# Reshaping a Nanobody Paratope on Acylphosphatase

## The surface and the starting design

The target is an archaeal acylphosphatase, a small enzyme that hydrolyses acyl phosphates. The binder covers a mixed patch of it. One loop supplies Gly14 and Phe16, with Ile11 close by; a helix offers the positive charges of Arg18 and Arg23; another loop presents His65, Met66 and Arg68; and Tyr89 lies near the end of the chain. A partner here meets greasy, aromatic and positively charged ground side by side.

Target sequence: MVQVRVKFYGIVQGVFFRANTKRKAREMGINGYVRNMPDGSVEAVFEGDEKKVKEIIDWCSTKIHMARVTNVDVKYENIEEFSDFEIRY

The binder is a nanobody, numbered here sequentially along its chain rather than by an antibody scheme.

Starting design: QVQLVESGGGLVQAGGSLRLSCAASGYIPSDLNFGWFRQAPGKEREGVAAMLVEKGVLLYADSVKGRFTISRDKGKNTVYLQMDSLKPEDTATYYCAAYYTKDSDGENVQWGQGTQVTVSS

Folding the sequences together gives this model.
């Protein structure tokens, strides 16, 4: 069980990035949240099995149609025991 | 509230072309994005192309890049999808969407009713 904070940069807003991330996270049993940032990036917090968390980061970076991810920043954090995955505003 | 009506779908042979139209009516805010999505039977709806007004860019899914072109005729309030070099894998119901960037989480998206595109081998 890990918690990872991720910032996705590029053309990631207005392309349904958050909706796709939420759907995939719930499918994989990953908890946390995703939100649009004022600087145009998308921030996600993924909490779950480390192998699955690494998998969803790669999936978000490469498989979301129309999105163009140019850089990804990753930071491991302490577990908070999220119970769901939601979009935050 | 904007309303969207798609047209231009049909049956076409592989390698052929179609032009989809999305007629927008009602008030159209200047910061409203437009997109084309498609859904094949048994599959999830996927993004095909988008016109992001705030960034001033056109975006395409990798599977259609170089073959499809999104455009807009501001005088007719119509958004187009020119589809060239069509493949059987492009067979789907195509939907026009209108949305603000903040609403691209899947809520408050205005959808058209869809138009069927069938590409035979």
């Amino acid at each position: 069980m890990v918690q990872v904070r991720v910032k996705f940069y590029g053309i990631v807003q207005g392309v349904f990035f958050r909706a796709n991330t939420k759907r995939k996270a719930r499918e994989m049993g990953i908890n946390g949240y995703v939100r649009n940032m004022p600087d145009g990036s998308v921030e996600a917090v993924f909490e779950g099995d480390e192998k699955k968390v690494k998998e969803i980061i790669d999936w978000c970076s490469t498989k979301i149609h129309m999105a163009r991810v140019t850089n990804v920043d990753v930071k491991y954090e302490n577990i908070e025991e999220f119970s769901d995955f939601e979009i935050r505003y | 509230q904007v309303q969207l009506v798609e047209s231009g779908g049909g049956l076409v042979q592989a390698g052929g072309s179609l032009r989809l139209s999305c007629a927008a009516s009602g008030y159209i805010p200047s910061d409203l994005n437009f997109g084309w999505f498609r859904q094949a039977p048994g599959k999830e709806r996927e993004g095909v192309a988008a016109m992001l007004v705030e960034k001033g860019v056109l975006l395409y899914a990798d599977s259609v890049k170089g073959r499809f072109t999104i455009s807009r005729d501001k005088g007719k309030n119509t958004v187009y999808l020119q589809m060239d070099s069509l493949k059987p894998e492009d067979t789907a119901t195509y939907y026009c969407a209108a949305y603000y960037t903040k609403d691209s989480d899947g809520e408050n998206v205005q959808w058209g009713q869809g138009t069927q595109v069938t590409v035979s081998s």

No binding was measured: every structure and every outcome below was computed by a prediction model.

In the starting model, the binder's third CDR did much of the work. Its Tyr99 and Ser104 both met the target's Gly14 and Phe16, while its Asp105 reached the target's Tyr89. The second CDR contributed Ala50 against Met66, Leu52 against Gly14 and Leu59 against Ile11. From the framework, Phe37 touched Phe16 and Met66, Glu44 lay against Arg23, and Glu46 hydrogen-bonded to His65.

Each design below changed the current lead, meaning the best design up to that point.

## p.Leu59Ala

Leu59, in the binder's second CDR, rested against the target's Ile11. This substitution cut its side chain back to a single methyl group.

The modelled interface improved, and Ala59 was carried into the lead. The new residue touched the target's Met66 instead of Ile11, and the backbone of the binder's Thr101 gained a hydrogen bond to Arg18. The smaller side chain may simply have fitted better.

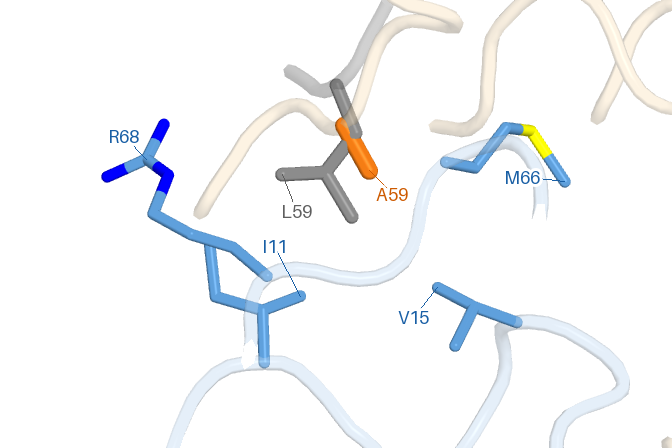
p.Leu59Ala near the target's Ile11 and Met66, with the old side chain in gray, the new one in orange and the target's residues in blue. The close-ups each come from a single predicted structure, whose polar contacts are dashed; the text counts only contacts that most of the models share.

## p.Tyr99Leu with p.Ser104Arg

Both residues lie in the third CDR, and in the lead the side chain of each hydrogen-bonded to the backbone of the target's Gly14 while also touching Phe16. Leucine is greasy but not aromatic; arginine is long and charged.

The design ranked far worse, and the lead stood. The model gave no trustworthy placement, so there are no new contacts to read. Leucine cannot form the side-chain hydrogen bond that Tyr99 made, a likely part of the loss, but the pair leaves the blame undivided.

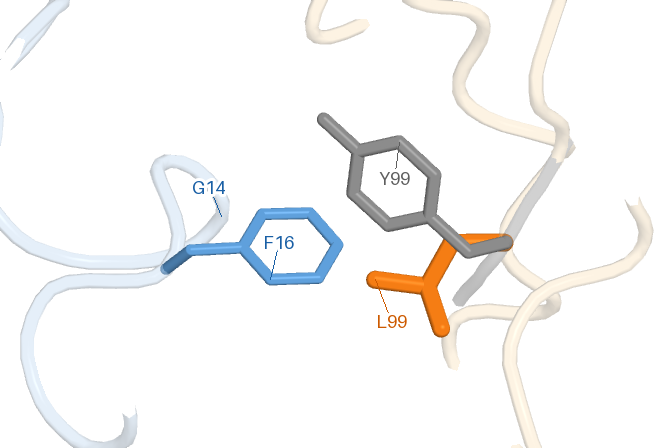
p.Tyr99Leu laid onto the earlier design's pose, beside the target's Gly14 and Phe16.

## p.Leu52Met

Leu52 of the second CDR touched the target's Gly14. Methionine is also hydrophobic, but longer and more flexible.

In silico, this design underperformed the current lead, which was kept. Met52 still met Gly14 and added Val15, and the binder's Val57 now reached Ile11. The contacts therefore don't explain the result; the cost of holding a more flexible side chain in place is one possibility.

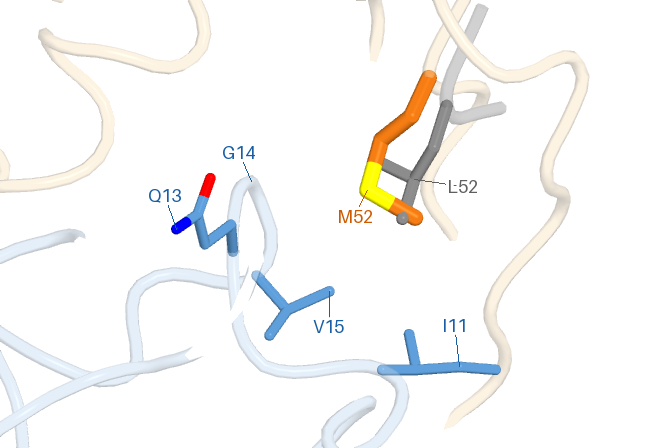
p.Leu52Met near the target's Gly14 and Val15.

## p.Thr101Asp with p.Asp105Trp

Thr101 touched the target's Gln13 and, through its backbone, hydrogen-bonded to Arg18. Asp105 contacted and hydrogen-bonded to Tyr89. The pair put a negative charge at the first position and a large aromatic at the second.

The predicted effect was strongly negative, and neither substitution was kept. Asp101 retained the backbone bond, while Trp105 turned to Phe16 and Ala19. Ser104 lost its contacts with Gly14 and Phe16, bonding to Tyr89 instead. Tryptophan's bulk may have displaced its neighbor, though the two changes were not separated.

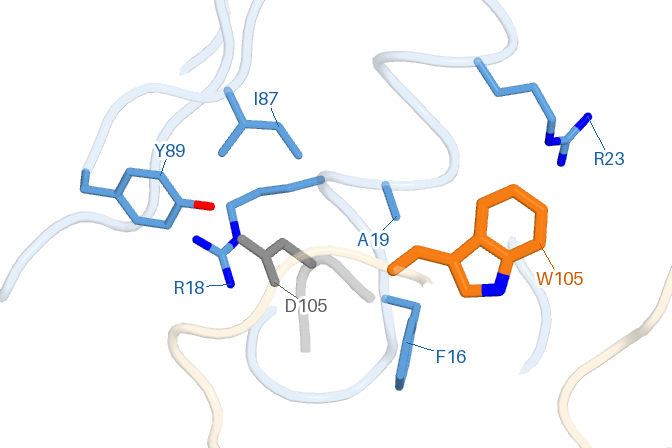
p.Asp105Trp among the target's Phe16, Ala19 and Tyr89.

## p.Tyr99Ala

Here Tyr99 was changed alone. Alanine removes both the aromatic ring that met the target's Gly14 and Phe16 and the hydroxyl group.

The modelled interaction became far weaker, so Tyr99 stayed. No reliable pose emerged. With nothing else altered, the loss belongs to this position, and the missing ring and polar group are the probable cause.

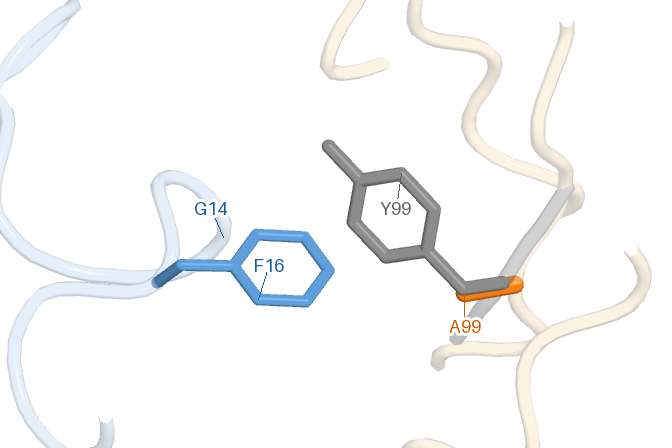
p.Tyr99Ala laid onto the earlier design's pose, beside the target's Gly14 and Phe16.

## p.Ala59Val

Ala59, already in the lead, touched the target's Met66. Valine adds a little greasy bulk.

The prediction was essentially unchanged, and the lead kept its alanine. Val59 touched both Ile11 and Met66, but the salt bridge between the binder's Glu44 and the target's Arg23 disappeared. The gain and the loss may have offset each other.

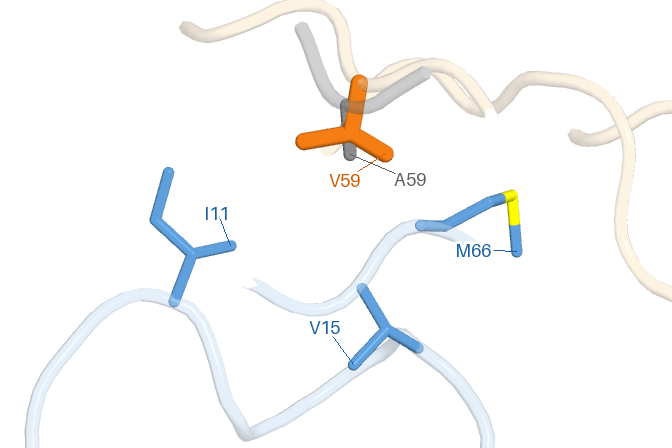
p.Ala59Val near the target's Ile11 and Met66.

## p.Ala50Arg with p.Gly106Asp

Ala50 of the second CDR sat against the target's Met66; Gly106 of the third made only marginal contact with Phe16. The substitutions introduced a positive charge and a negative one.

This design ranked far worse and was dropped. The model could not place it with confidence. A long, charged side chain looks ill-suited to a spot beside methionine, but Asp106 came with it, so the fault cannot be assigned.

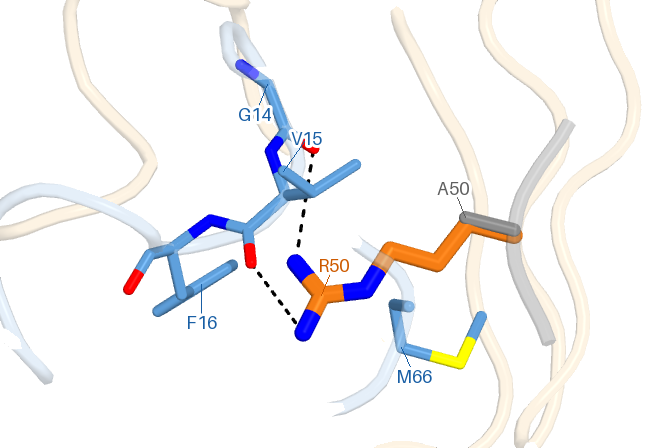
p.Ala50Arg near the target's Met66 and Phe16.

## p.Tyr99Leu with p.Ser104Trp

Tyr99 and Ser104 still shared the target's Gly14 and Phe16, each with a side-chain hydrogen bond to the Gly14 backbone. Leucine returned at position 99, this time beside a bulky aromatic.

Again the modelled interface deteriorated badly, leaving the lead as it was. The predicted pose was too uncertain to interpret. An aromatic at 104 did not make up for losing the one at 99, although the pair does not show what Trp104 would do alone.

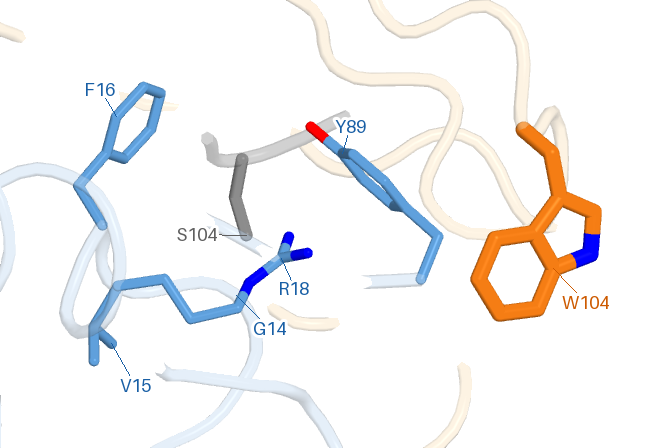
p.Ser104Trp laid onto the earlier design's pose, near the target's Gly14 and Phe16.

## p.Lys55Thr

Lys55, in the second CDR, made only slight contact with the target's Gly10 and Gly40. Threonine is shorter and uncharged.

The model saw practically no difference, and Lys55 was retained. Thr55 had no lasting contact with the target. Elsewhere, the binder's Val57 gained Ile11 while Thr101 lost its backbone bond to Arg18. A side chain that contributed little was probably little missed.

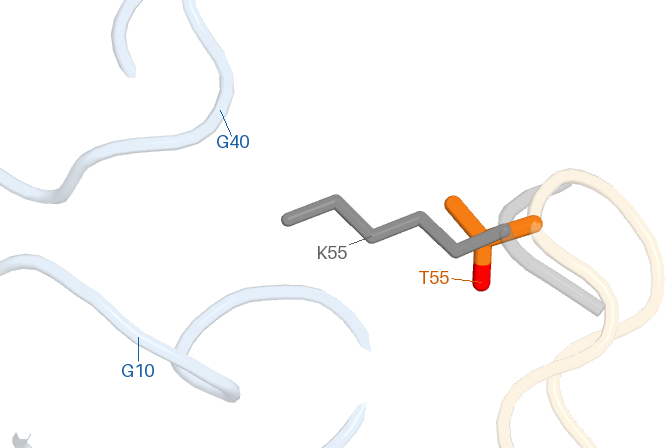
p.Lys55Thr near the target's Gly10 and Gly40.

## p.Tyr99Pro with p.Lys102Arg

Tyr99 held its place against the target's Gly14 and Phe16, and Lys102 used its backbone to hydrogen-bond to Arg18. Proline is rigid and not aromatic; arginine preserves the positive charge of lysine.

The design fell far behind the lead and was not adopted. No dependable pose was produced. Proline lacks tyrosine's ring and hydroxyl, which may account for much of the damage, but Arg102 was never tested separately.

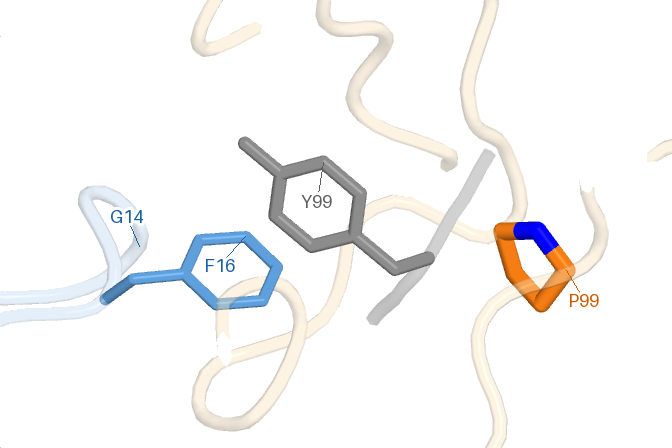
p.Tyr99Pro laid onto the earlier design's pose, beside the target's Gly14 and Phe16.

## p.Ser104Pro

Ser104 hydrogen-bonded to the Gly14 backbone and touched Gly14 and Phe16 of the target. Proline replaced it with a rigid ring.

The modelled interaction got weaker, and the serine remained. Pro104 moved to the target's Arg18, Ile87 and Tyr89, with a backbone-to-backbone hydrogen bond to Ala19. Meanwhile Glu44 lost its salt bridge with Arg23, Lys102 its bond to Arg18, and Asp105 its bond to Tyr89. Proline's rigidity may have disturbed the loop.

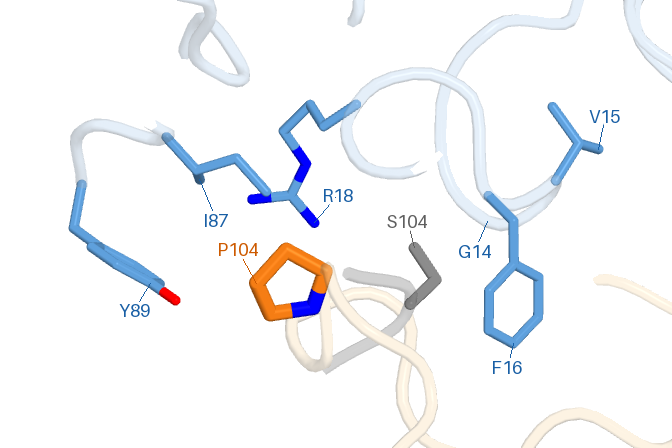
p.Ser104Pro near the target's Gly14, Phe16 and Tyr89.

## p.Lys55Tyr with p.Tyr99Asn

Lys55 still only grazed the target's Gly10 and Gly40, while Tyr99 met Gly14 and Phe16. One substitution added an aromatic in the second CDR; the other exchanged the third CDR's aromatic for a small polar side chain.

The predicted effect was severely negative, and the lead was unchanged. The model offered no credible placement. Asparagine can hydrogen-bond but has no aromatic ring, a plausible weakness, though Tyr55 may also have contributed.

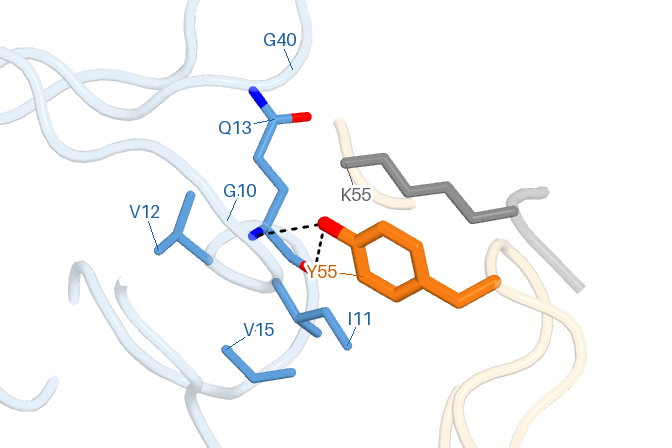
p.Lys55Tyr near the target's Gly10 and Gly40.

## p.Ala59Leu with p.Tyr99Trp

Ala59 touched the target's Met66, and Tyr99 held Gly14 and Phe16. This design restored the original leucine at 59 and put a larger aromatic at 99.

It ranked far worse, so both lead residues stayed. Leu59 reached Ile11 and Met66; Trp99 kept its bond to the Gly14 backbone and its contact with Phe16, but no longer packed against Gly14. The binder's Phe37 and Ala50 also lost Met66, and Leu52 lost Gly14. The added bulk may have shifted the surroundings, but which residue was responsible is unresolved.

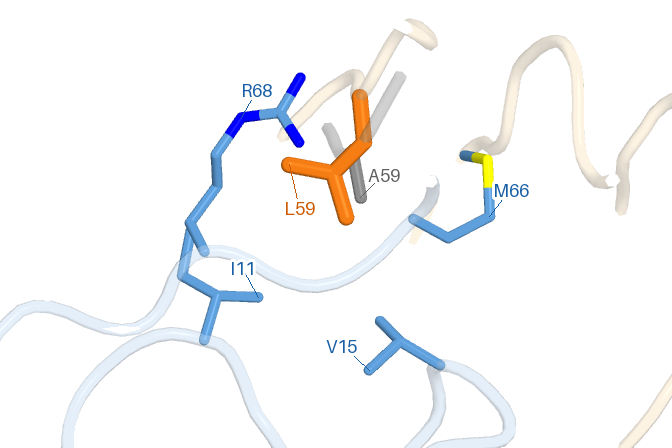
p.Ala59Leu near the target's Ile11 and Met66.

## p.Tyr99Gly

Tyr99 was again changed alone, this time to glycine, which has no side chain to offer the target's Gly14 and Phe16.

The modelled interface deteriorated greatly, and the tyrosine was kept. No confident arrangement was found. The likely reason is the one inferred for alanine: the ring and its polar group were gone.

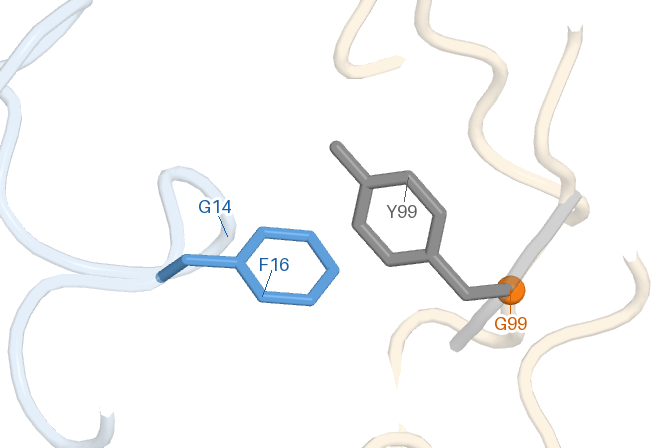
p.Tyr99Gly laid onto the earlier design's pose, beside the target's Gly14 and Phe16.

## p.Leu52Tyr

Leu52 lay against the target's Gly14. Tyrosine is larger, aromatic and partly polar.

This design ranked far worse than the lead, which retained Leu52. Its pose could not be trusted. Tyrosine's size is the likeliest difficulty at this position.

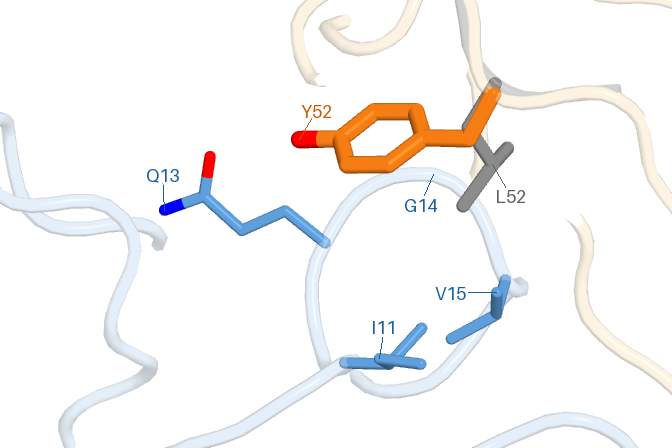
p.Leu52Tyr near the target's Gly14 and Val15.

## p.Asp105Thr with p.Glu107Asp

Asp105 contacted and hydrogen-bonded to the target's Tyr89; Glu107 had no steady contact. Threonine is uncharged, with both a methyl and a hydroxyl group, while aspartate at 107 keeps the negative charge on a shorter side chain.

The pair outperformed the lead in silico, and both substitutions were carried forward. Thr105 kept the bond to Tyr89 and also touched Arg18 and Ile87, while Asp107 remained without steady contact. Threonine's mixed character may suit this mixed spot, though the benefit was measured only for the pair.

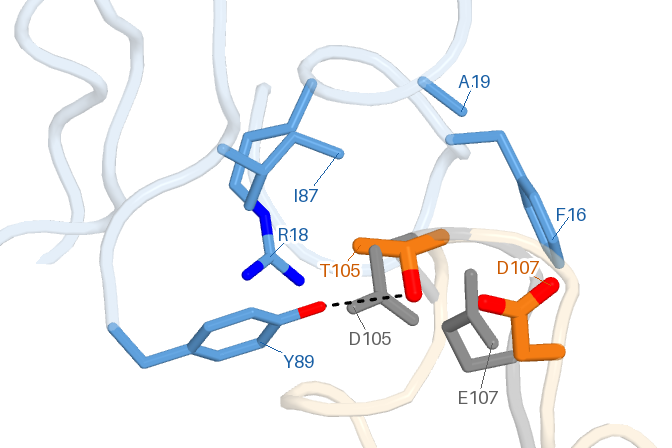
p.Asp105Thr with p.Glu107Asp, near the target's Arg18, Ile87 and Tyr89.

## p.Ser104Ala

Ser104 still hydrogen-bonded to the Gly14 backbone and touched Gly14 and Phe16 of the target. Alanine is similarly small but lacks the hydroxyl.

The design ranked better, and Ala104 joined the lead. It kept both contacts and gave up the hydrogen bond. That bond was apparently dispensable; a small nonpolar group may sit more comfortably beside phenylalanine.

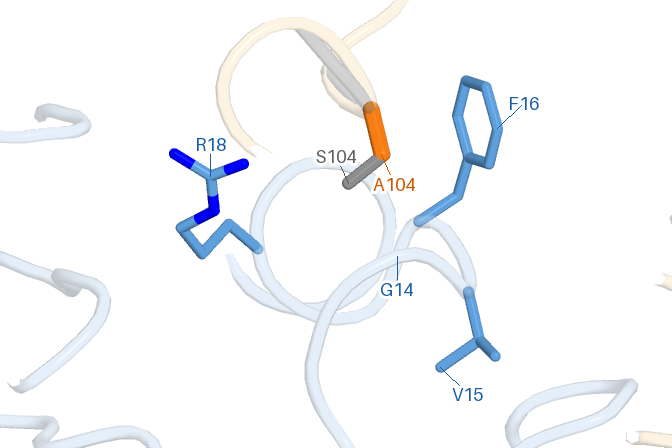
p.Ser104Ala near the target's Gly14 and Phe16.

## p.Leu58Tyr with p.Thr105Arg

Leu58 made faint contact with the target's Ile11. Thr105, now in the lead, touched Arg18 and Ile87 and hydrogen-bonded to Tyr89. The substitutions brought in an aromatic and a positive charge.

The predicted effect was negative, and the lead held. Tyr58 did no more than Leu58 had. Arg105 kept the bond to Tyr89 and its contact with Ile87 but lost Arg18, while Lys55 gained a bond to the Gly10 backbone. Repulsion between like charges may have kept Arg105 from Arg18, although the pair was not separated.

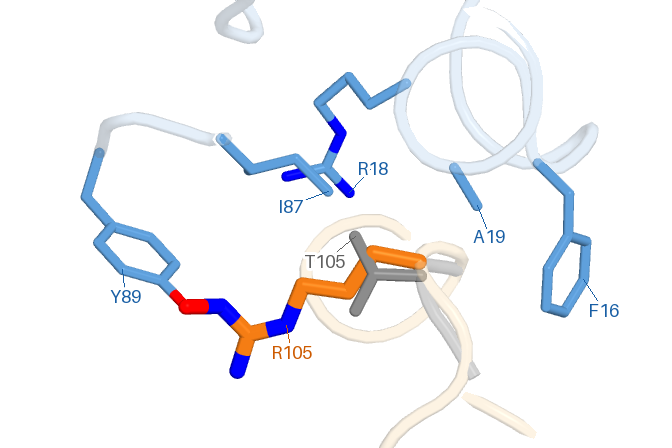
p.Thr105Arg near the target's Arg18, Ile87 and Tyr89.

## p.Ala50Ile with p.Thr105Glu

Ala50 rested against the target's Met66, and Thr105 served Arg18, Ile87 and Tyr89. Isoleucine adds greasy bulk; glutamate adds a negative charge.

The design ranked far worse, and neither residue was adopted. Glu105 formed a salt bridge with Arg18 and kept the bond to Tyr89, and Ile50 still touched Met66. Yet the binder's Phe37 lost Met66, Glu44 its salt bridge with Arg23, and Glu46 its bond to His65. Crowding by Ile50 is possible but unproven; clearly, one new salt bridge did not rescue the design.

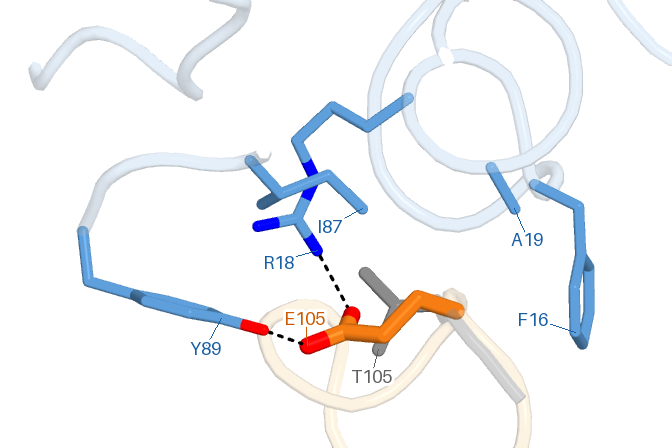
p.Thr105Glu near the target's Arg18, Ile87 and Tyr89.

## The best design

The best design was the lead carrying p.Leu59Ala, p.Asp105Thr, p.Glu107Asp and p.Ser104Ala. It ranked far better than the starting design, with a confidently predicted interface.

Final design: QVQLVESGGGLVQAGGSLRLSCAASGYIPSDLNFGWFRQAPGKEREGVAAMLVEKGVLAYADSVKGRFTISRDKGKNTVYLQMDSLKPEDTATYYCAAYYTKDATGDNVQWGQGTQVTVSS

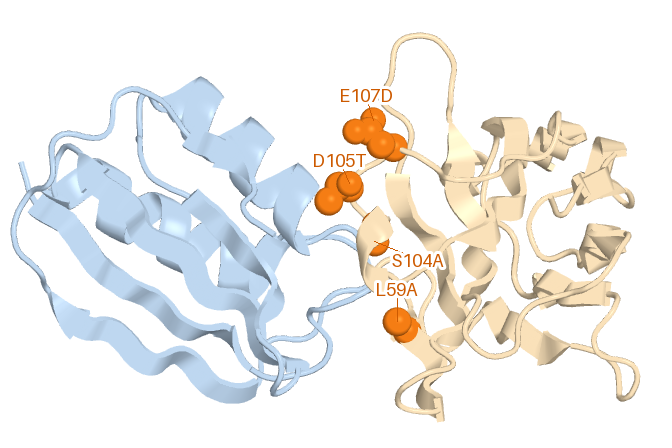
The whole final complex, with the target in pale blue, the binder in pale orange and the side chains that differ from the start as orange spheres.

## What this target wants from a binder

The predictions favor an aromatic, hydrogen-bonding tyrosine at binder position 99, against the target's Gly14 and Phe16. Alanine and glycine each failed there alone; leucine, proline, asparagine and tryptophan failed only in company, so their individual costs are less certain.

Beside it, position 104 favors a small side chain. Alanine beat serine, proline was worse, and arginine and tryptophan were tried only alongside a disrupted Tyr99. Position 105 seems to suit threonine, which can both touch Arg18 and Ile87 and bond to Tyr89. Tryptophan, arginine and glutamate there all came in losing pairs, so caution about bulk or charge is reasonable but not proven.

In the second CDR, leucine is favored at 52 over methionine or tyrosine. Alanine is favored over leucine at 59, where valine was equivalent. Alanine at 50 accompanies the best design, but its alternatives were never tested alone. Lysine 55 tolerated threonine, so it appears to matter little.

The framework adds Phe37 against Phe16 and Met66, Glu44 opposite Arg23, and Glu46 bonded to His65. None was varied, so their value is inferred from contacts alone. The broader lesson is to protect the tyrosine anchor, keep its neighbors compact, and not assume that an extra contact or salt bridge will improve the predicted interface.